Replacements in a minibinder against Salmonella DamX

A tryptophan on a strand of the Salmonella enterica protein DamX offers a broad aromatic face to a binder, with lysines, an arginine and several polar side chains around it. The binder aimed at this site is a helical miniprotein of 67 residues. All structures and changes in binding described here are computed, not measured at the bench.

Target sequence: MKSTEPAATPKATTAPTAAPKATASAAPVQTAKPAQASTTPVAGGGKSAGNVGALKSAPSSHYTLQLSSSSNYDNLNGWAKKENLKNYVVYETTRNGQPWYVLVTGVYASKEDAKRAVSTLPADVQAKNPWAKPLHQVQADLK

Starting binder sequence: SWEAFLREARAFLRESAEFWMDQGGPTPEEEAAFEQLQAAMEDGNRDEARRSYRRFRRIFERRRRRA

Here is the predicted structure of the unmutated complex.
């Protein structure tokens, strides 16, 4: 067994000669703790995205379009962002005693309006077989 | 085969979504079964998908005959 050693050069870049000229001064320090990635279940008991309050306050006889549902909130919310959905909501409900999440979009006065809106969605969204869900059902699930 | 199952199940899901669009939406039982089937298919969980498809098919066909 004899191999020439493969060339592996550890690259060294540690030679900062501290140059003390420009001290100093101030970089303005913004404490940017941007996202609270942790969920804070404040009331409502779970994760959500979008304007859930708009769904709760809209007339119960109106409709939304259900696009998908999952036990994995991050999959739904991430997918909705990837598709650049504008007025989407992810809300939590329960299935078999476990958290469940539902992705919906829009509020429509009739199921016919919701059906027409499906054609305006991106093709990848239409492939999820969206269907019109009455808001009274959404509002019951939110409780 | 799995591919044939997926083709059949997707067509059935599409039919049910179109039926609901024309009829005023699913019952909660229908909705839950639809969602469980779709999630199992997306996850590739073959046993759960086949089981969920049989359950959803029974539930939805009962509804369709009454509409």

The tryptophan is target W131. In the starting model it is surrounded by binder W20 and M21 from helix 1, P26 from the following loop, and E31 and F34 from helix 2. Each variant is built on the running best, which is at first the starting binder.

Variant 1. In the M21N + E35L variant, predicted recognition of the target is poorer than in the running best. Binder M21 lies against target K115, W131 and A132, while E35 hydrogen-bonds to target Q66 and W100 and forms a salt bridge with R95. The variant cannot be placed reliably, so its contacts are unknown. Leucine can supply none of those polar bonds, a plausible cost, though the asparagine may also contribute.

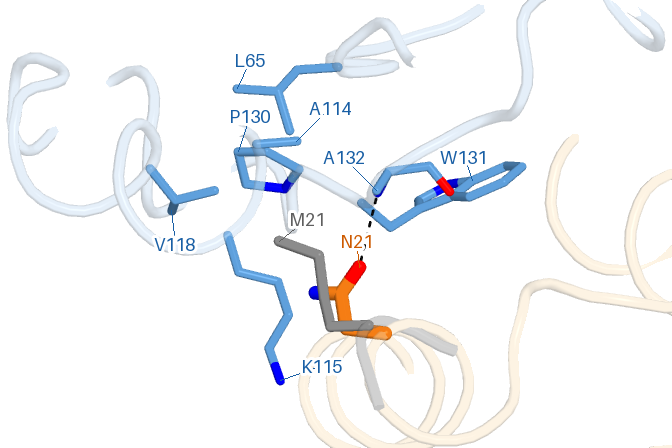
M21N near target K115, W131 and A132, with the old side chain in gray, the new one in orange and target residues in blue. Here and below, any dashes link polar atoms that lie close in one sampled model; the text counts only contacts that most of the models share.

Variant 2. If P28N is tested, it is expected to come out about level with the running best. Binder P28, early in helix 2, has no lasting contact with the target, which may be why a small polar substitute matters little. The variant's position on the target is uncertain, and it is not kept.

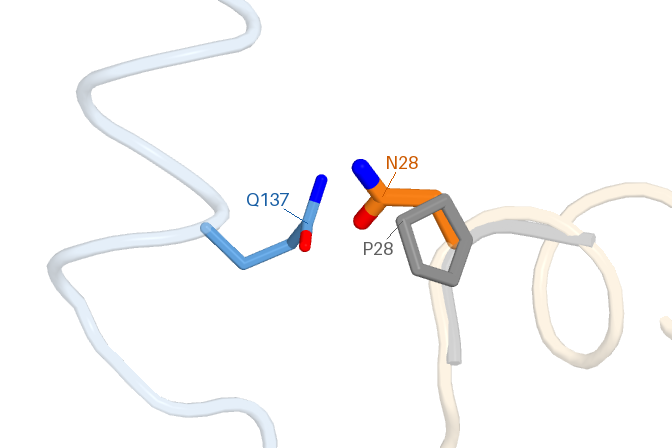
P28N near target Q137, with the variant laid onto the earlier design's pose.

Variant 3. What D22S + E35L produces is weaker predicted binding. Binder D22, in helix 1, has a salt bridge with target K115 and a backbone hydrogen bond to K111. No dependable complex emerges for the variant. Both replacements remove an acid facing a basic target residue, and although E35L recurs from variant 1, it is never tried alone.

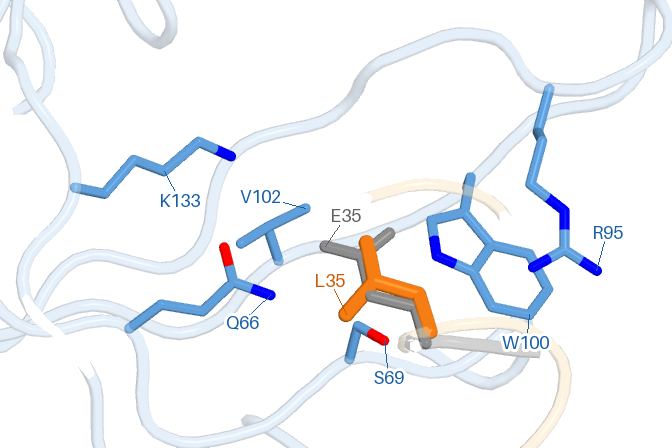
E35L among target Q66, S69, R95 and W100.

Variant 4. If P26L + E31M goes ahead, the running best is predicted to remain the better binder. Binder P26 and E31 both rest on target W131, and E31 also forms salt bridges with R95 and K133, despite the like charge of target D141 nearby. Methionine cannot pair with those bases, and leucine may loosen the loop. With no trustworthy model of the complex, neither explanation can be confirmed.

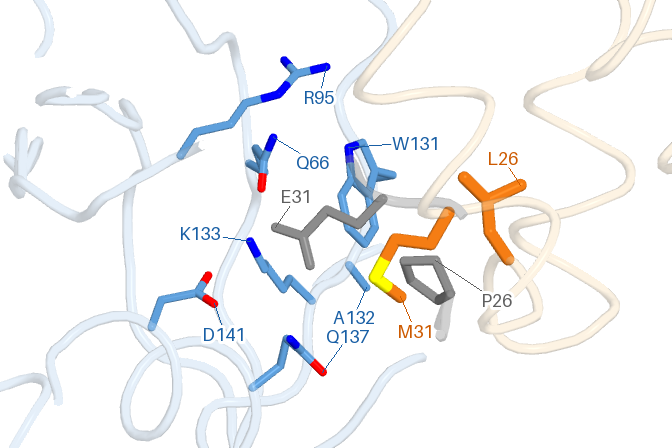
E31M and P26L beside target R95, W131, K133 and D141.

Variant 5. Seemingly, the L13G + E31P variant's computed affinity is about the same as that of the running best. Binder L13, in helix 1, only grazes target N129, but proline removes the charge at 31, and both new residues tend to destabilize helices. The old contacts do not explain the tie. The variant has no reliable placement, so it is weak evidence that E31 is dispensable, and it is set aside.

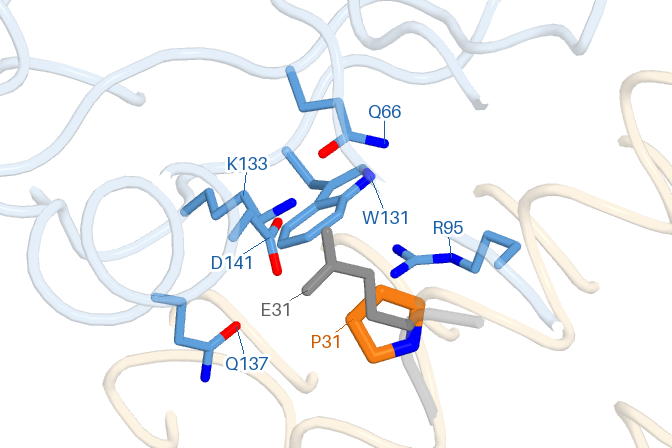
E31P near target R95, W131 and K133.

Variant 6. The model says L13F + F34M leaves the strength of the interface roughly unchanged. Binder L13 is marginal to the site, whereas F34 sits against target W131. Methionine might preserve some of that nonpolar contact, but the way this variant docks is unresolved. The starting binder remains the running best.

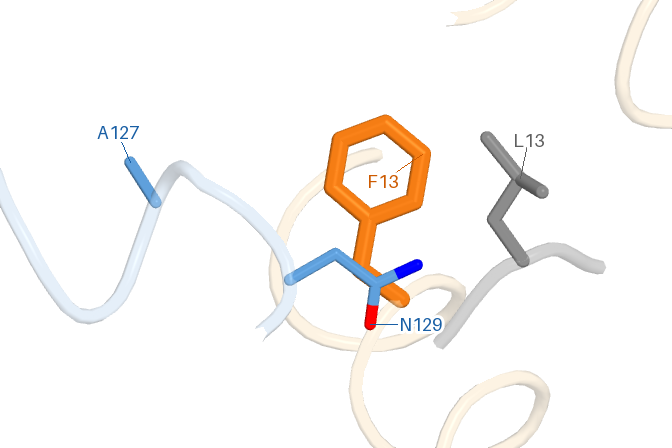
L13F near target A127 and N129.

Variant 7. In the P28A variant, predicted recognition of the target is about equal to that of the running best. As with asparagine, a short side chain replaces a binder proline that has no steady partner, and the complex cannot be modelled with confidence. Neither small substitute appears to add anything, and P28 stays.

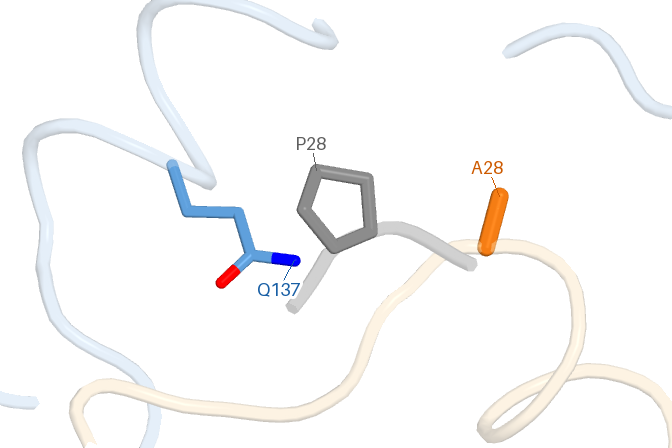
P28A near target Q137.

Variant 8. If E35D is tested, it should, by prediction, come out ahead of the running best. Binder D35 retains the hydrogen bond to target Q66 and the salt bridge with R95, while giving up the glutamate's contacts with S69 and W100. The gain belongs to this replacement alone. Perhaps the shorter, less flexible acid holds its charge in place at a lower cost. E35D is carried forward.

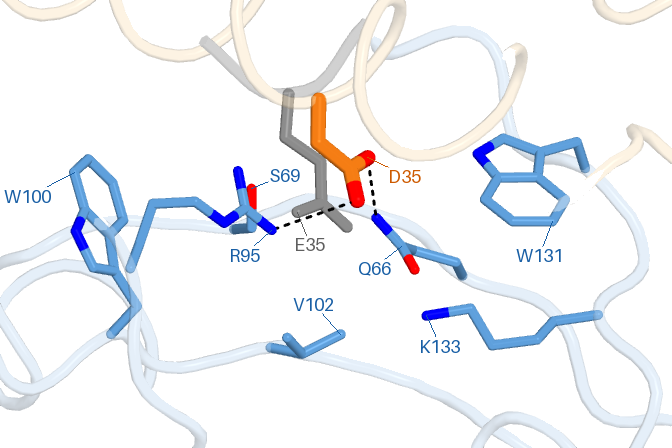
E35D among target Q66, S69, R95 and W100.

Variant 9. What P26W + D35H produces is much weaker predicted binding. A bulky ring replaces the binder proline beside target W131, and a mostly neutral histidine replaces the acid that engages target Q66 and R95. No credible docking results. Either change could be responsible, although every variant lacking an acid at 35 falls behind.

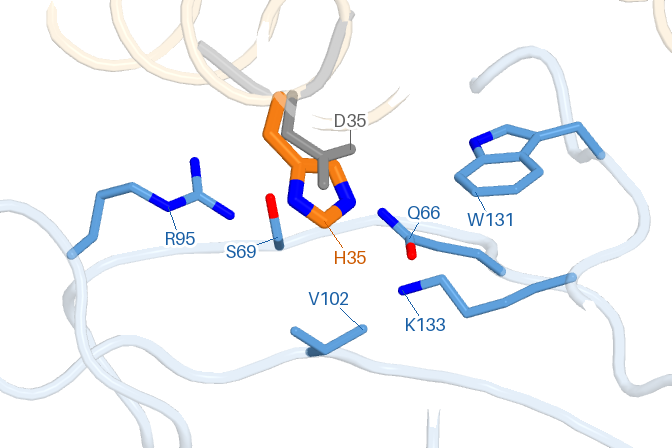
D35H near target Q66, S69 and R95, with the variant laid onto the earlier design's pose.

Variant 10. If W20F + P28R goes ahead, the running best is predicted to be outperformed. Binder F20 meets target W131 as the tryptophan did, and R28 just reaches target A140. Elsewhere, binder A17 settles against W131, and backbone hydrogen bonds link binder D22 to target K111 and binder P26 to target Q137. The smaller ring may let helix 1 sit closer, and arginine may suit the neighborhood of target D141, but their effects are not separated. Both are carried forward.

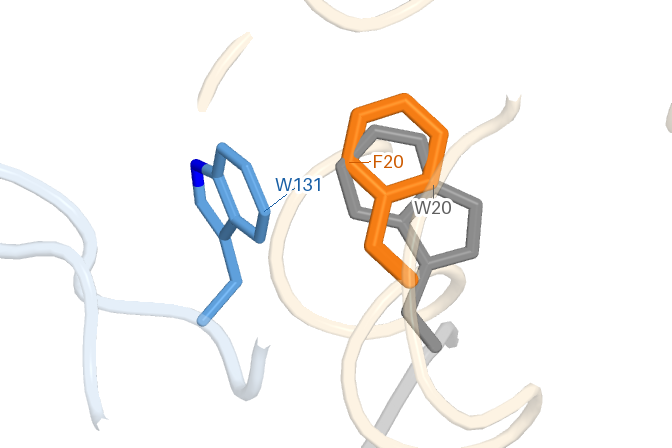
W20F beside target W131.

Variant 11. Seemingly, the R10W + A17G variant's computed affinity is lower than that of the running best. In helix 1, binder R10 skims target N129, and tryptophan makes only glancing contact with target A127, K128 and N129. Binder A17 fits against N129 and W131, which glycine scarcely reaches. Losing that methyl group, along with some helix stability, is a likely cost, even though binder E31 gains a hydrogen bond to target Q137.

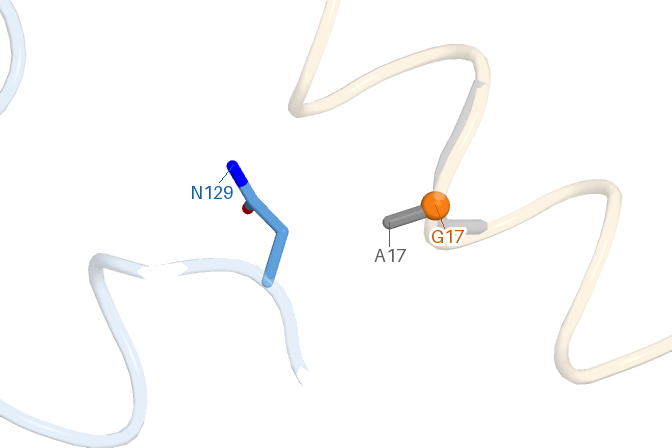
A17G near target N129, with the old binder laid onto the new pose.

Variant 12. The model says G44N leaves the interface about as strong as before. Binder position 44 lies in the loop after helix 2, and neither residue has a persistent target contact. Asparagine can often adopt the backbone shapes that glycine takes in turns, which may explain the tolerance. It is not kept.

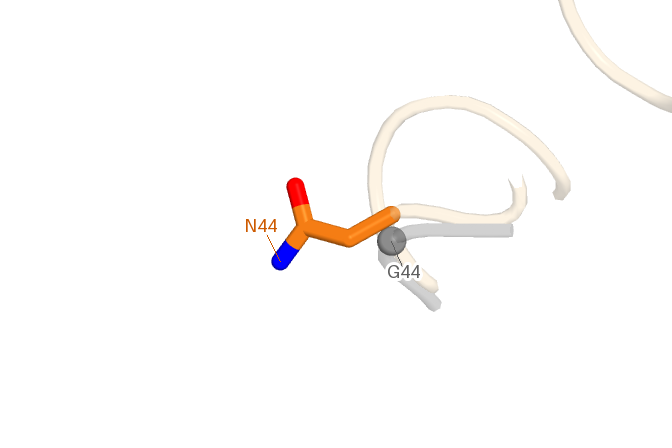
G44N, with no target residue close enough to be drawn.

Variant 13. In the M21D variant, predicted recognition of the target is poorer than in the running best. Binder D21 makes a backbone hydrogen bond to target K111 but gives up methionine's packing with K115, W131 and A132. Binder D22 loses its links to K111 and K115, and A17 leaves target N129. New contacts from binder P26, D35 and E42, to target Q137, S69 and S68 respectively, apparently fail to offset the weaker hold of helix 1 in this background.

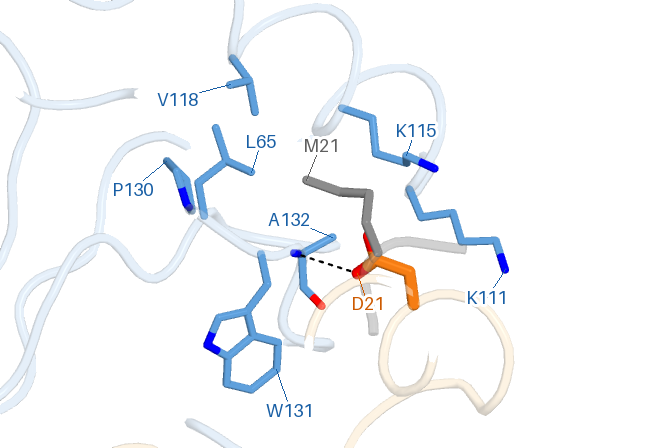
M21D near target K111, K115, W131 and A132.

Variant 14. If A17V + G25P is tested, it is expected to come out far ahead of the running best. Binder V17 keeps alanine's contacts with target N129 and W131 while offering more nonpolar surface. In the loop, G25 only brushes target A132 and P134, whereas P25 nestles against P134 and probably stiffens the backbone. Binder M21 gains a backbone hydrogen bond to target K111, and E31 a hydrogen bond to target Q137. Meanwhile binder F20 leaves W131, and D22 releases K111 and K115. The credit cannot be divided, and both replacements are carried forward.

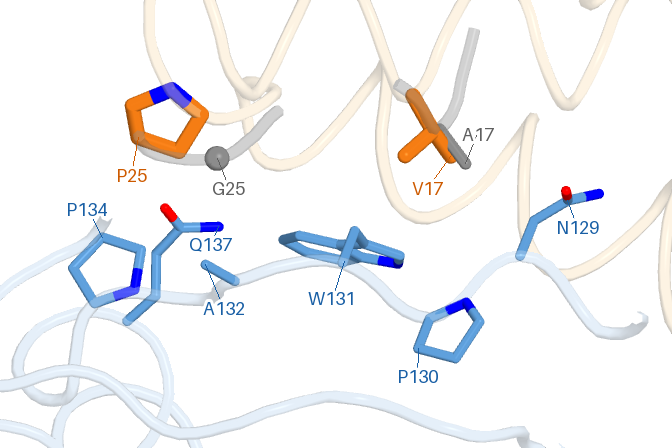
A17V and G25P beside target N129, W131, A132 and P134.

Variant 15. What M21V + E42H produces is much weaker predicted binding. Binder V21 keeps the backbone bond to target K111 but no longer lies against K115, W131 or A132. On helix 2, binder H42 touches target W79 and hydrogen-bonds to K128, replacing glutamate's salt bridge with that lysine. Binder D43 also gains a hydrogen bond to target N75. The lost packing, the lost charge pair, or both may outweigh these additions.

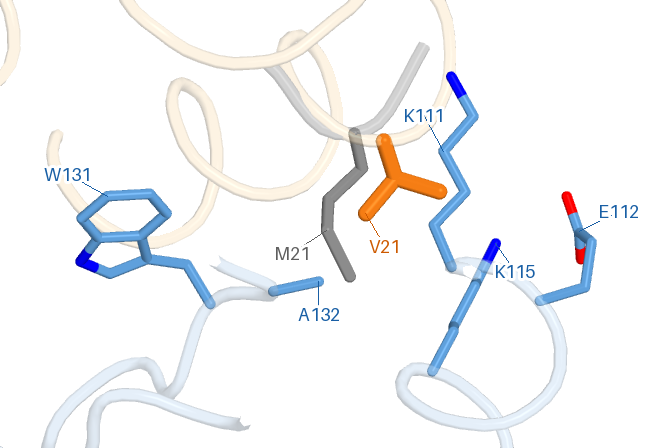
M21V near target K111, K115, W131 and A132.

Variant 16. If E31R + Q38M goes ahead, the running best is predicted to be by far the better binder. Arginine reverses the binder charge facing target R95 and K133, and repulsion there could outweigh any attraction to D141. Methionine cannot reproduce the hydrogen bond from binder Q38, in helix 2, to the backbone of target K128. The variant finds no convincing placement, so both explanations remain inferences.

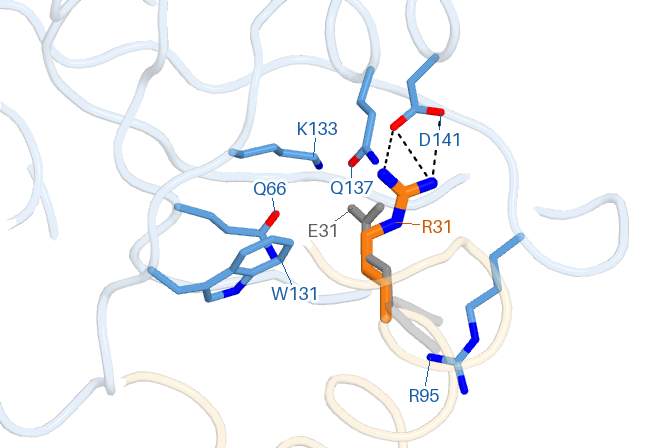
E31R among target R95, K133, Q137 and D141.

Variant 17. Seemingly, the M21D + D47R variant's computed affinity is higher than that of the running best. Binder D21 keeps the backbone bond to target K111 and, unlike in variant 13, stays against K115, though it leaves W131 and A132. Position 47, in helix 3, makes no stable target contact with either side chain. The same M21D is unfavorable in variant 13, so the difference may come from V17 and P25 now supporting this region, or indirectly from R47. Both replacements are carried forward.

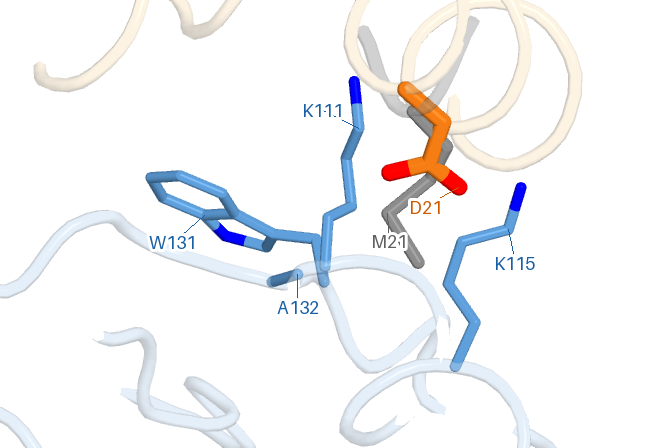
M21D beside target K111, K115, W131 and A132.

Variant 18. The model says V17F greatly weakens the interface. Binder V17 rests on target W131, while phenylalanine meets both W131 and N129, and binder D21 gains a salt bridge with target K115. These added contacts do not account for the drop. The large ring may simply be too bulky for helix 1 to seat well. V17 stays.

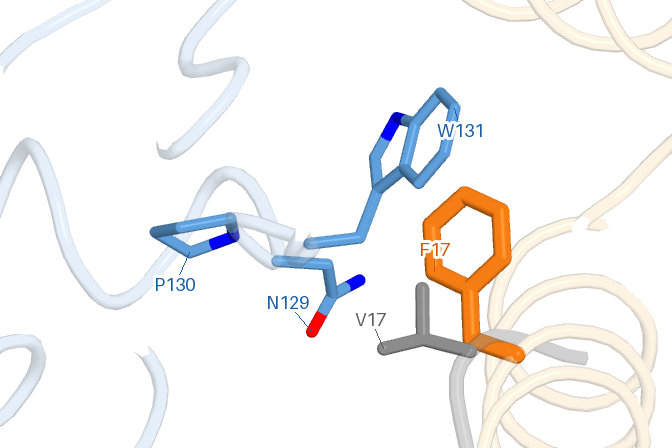
V17F near target N129, P130 and W131.

The overall best is variant 17, which carries A17V + W20F + M21D + G25P + P28R + E35D + D47R. It is predicted to bind far better than the starting design, and its interface is modelled with confidence.

Final binder sequence: SWEAFLREARAFLRESVEFFDDQGPPTREEEAAFDQLQAAMEDGNRREARRSYRRFRRIFERRRRRA

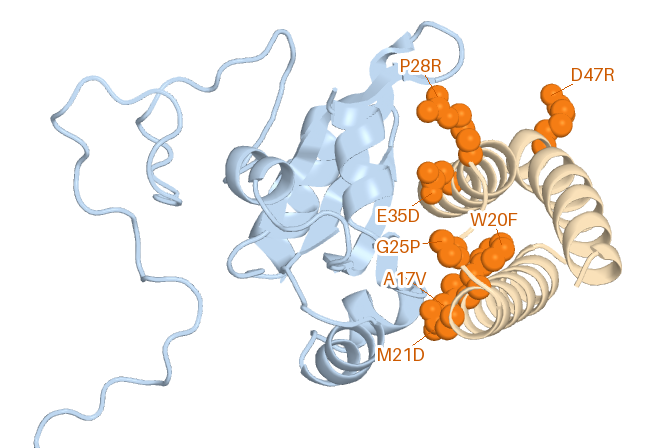
The whole final complex, with the target in pale blue, the binder in pale orange and the side chains that differ from the start as orange spheres.

The predictions favor a binder that covers target W131 closely, using V17, P26, E31 and F34, with P25 against target P134. Position 17 appears to need a compact nonpolar side chain: phenylalanine is strongly disfavored, and glycine appears only in a losing pair. At binder 21, both methionine and aspartate can lie along target K115, but aspartate is favored only in company with V17, P25 and R47.

Along helix 2, the predictions favor acids opposite the target's bases: E31 for R95 and K133, aspartate over glutamate at 35 for R95 and Q66, and E42 for K128. Binder Q38 adds a hydrogen bond to the K128 backbone, and in the final model binder R28 pairs with target D141. The changes to avoid, on the evidence of paired replacements, are removing the acid at 35 or 42, reversing the charge at 31, and putting a larger residue in place of P26.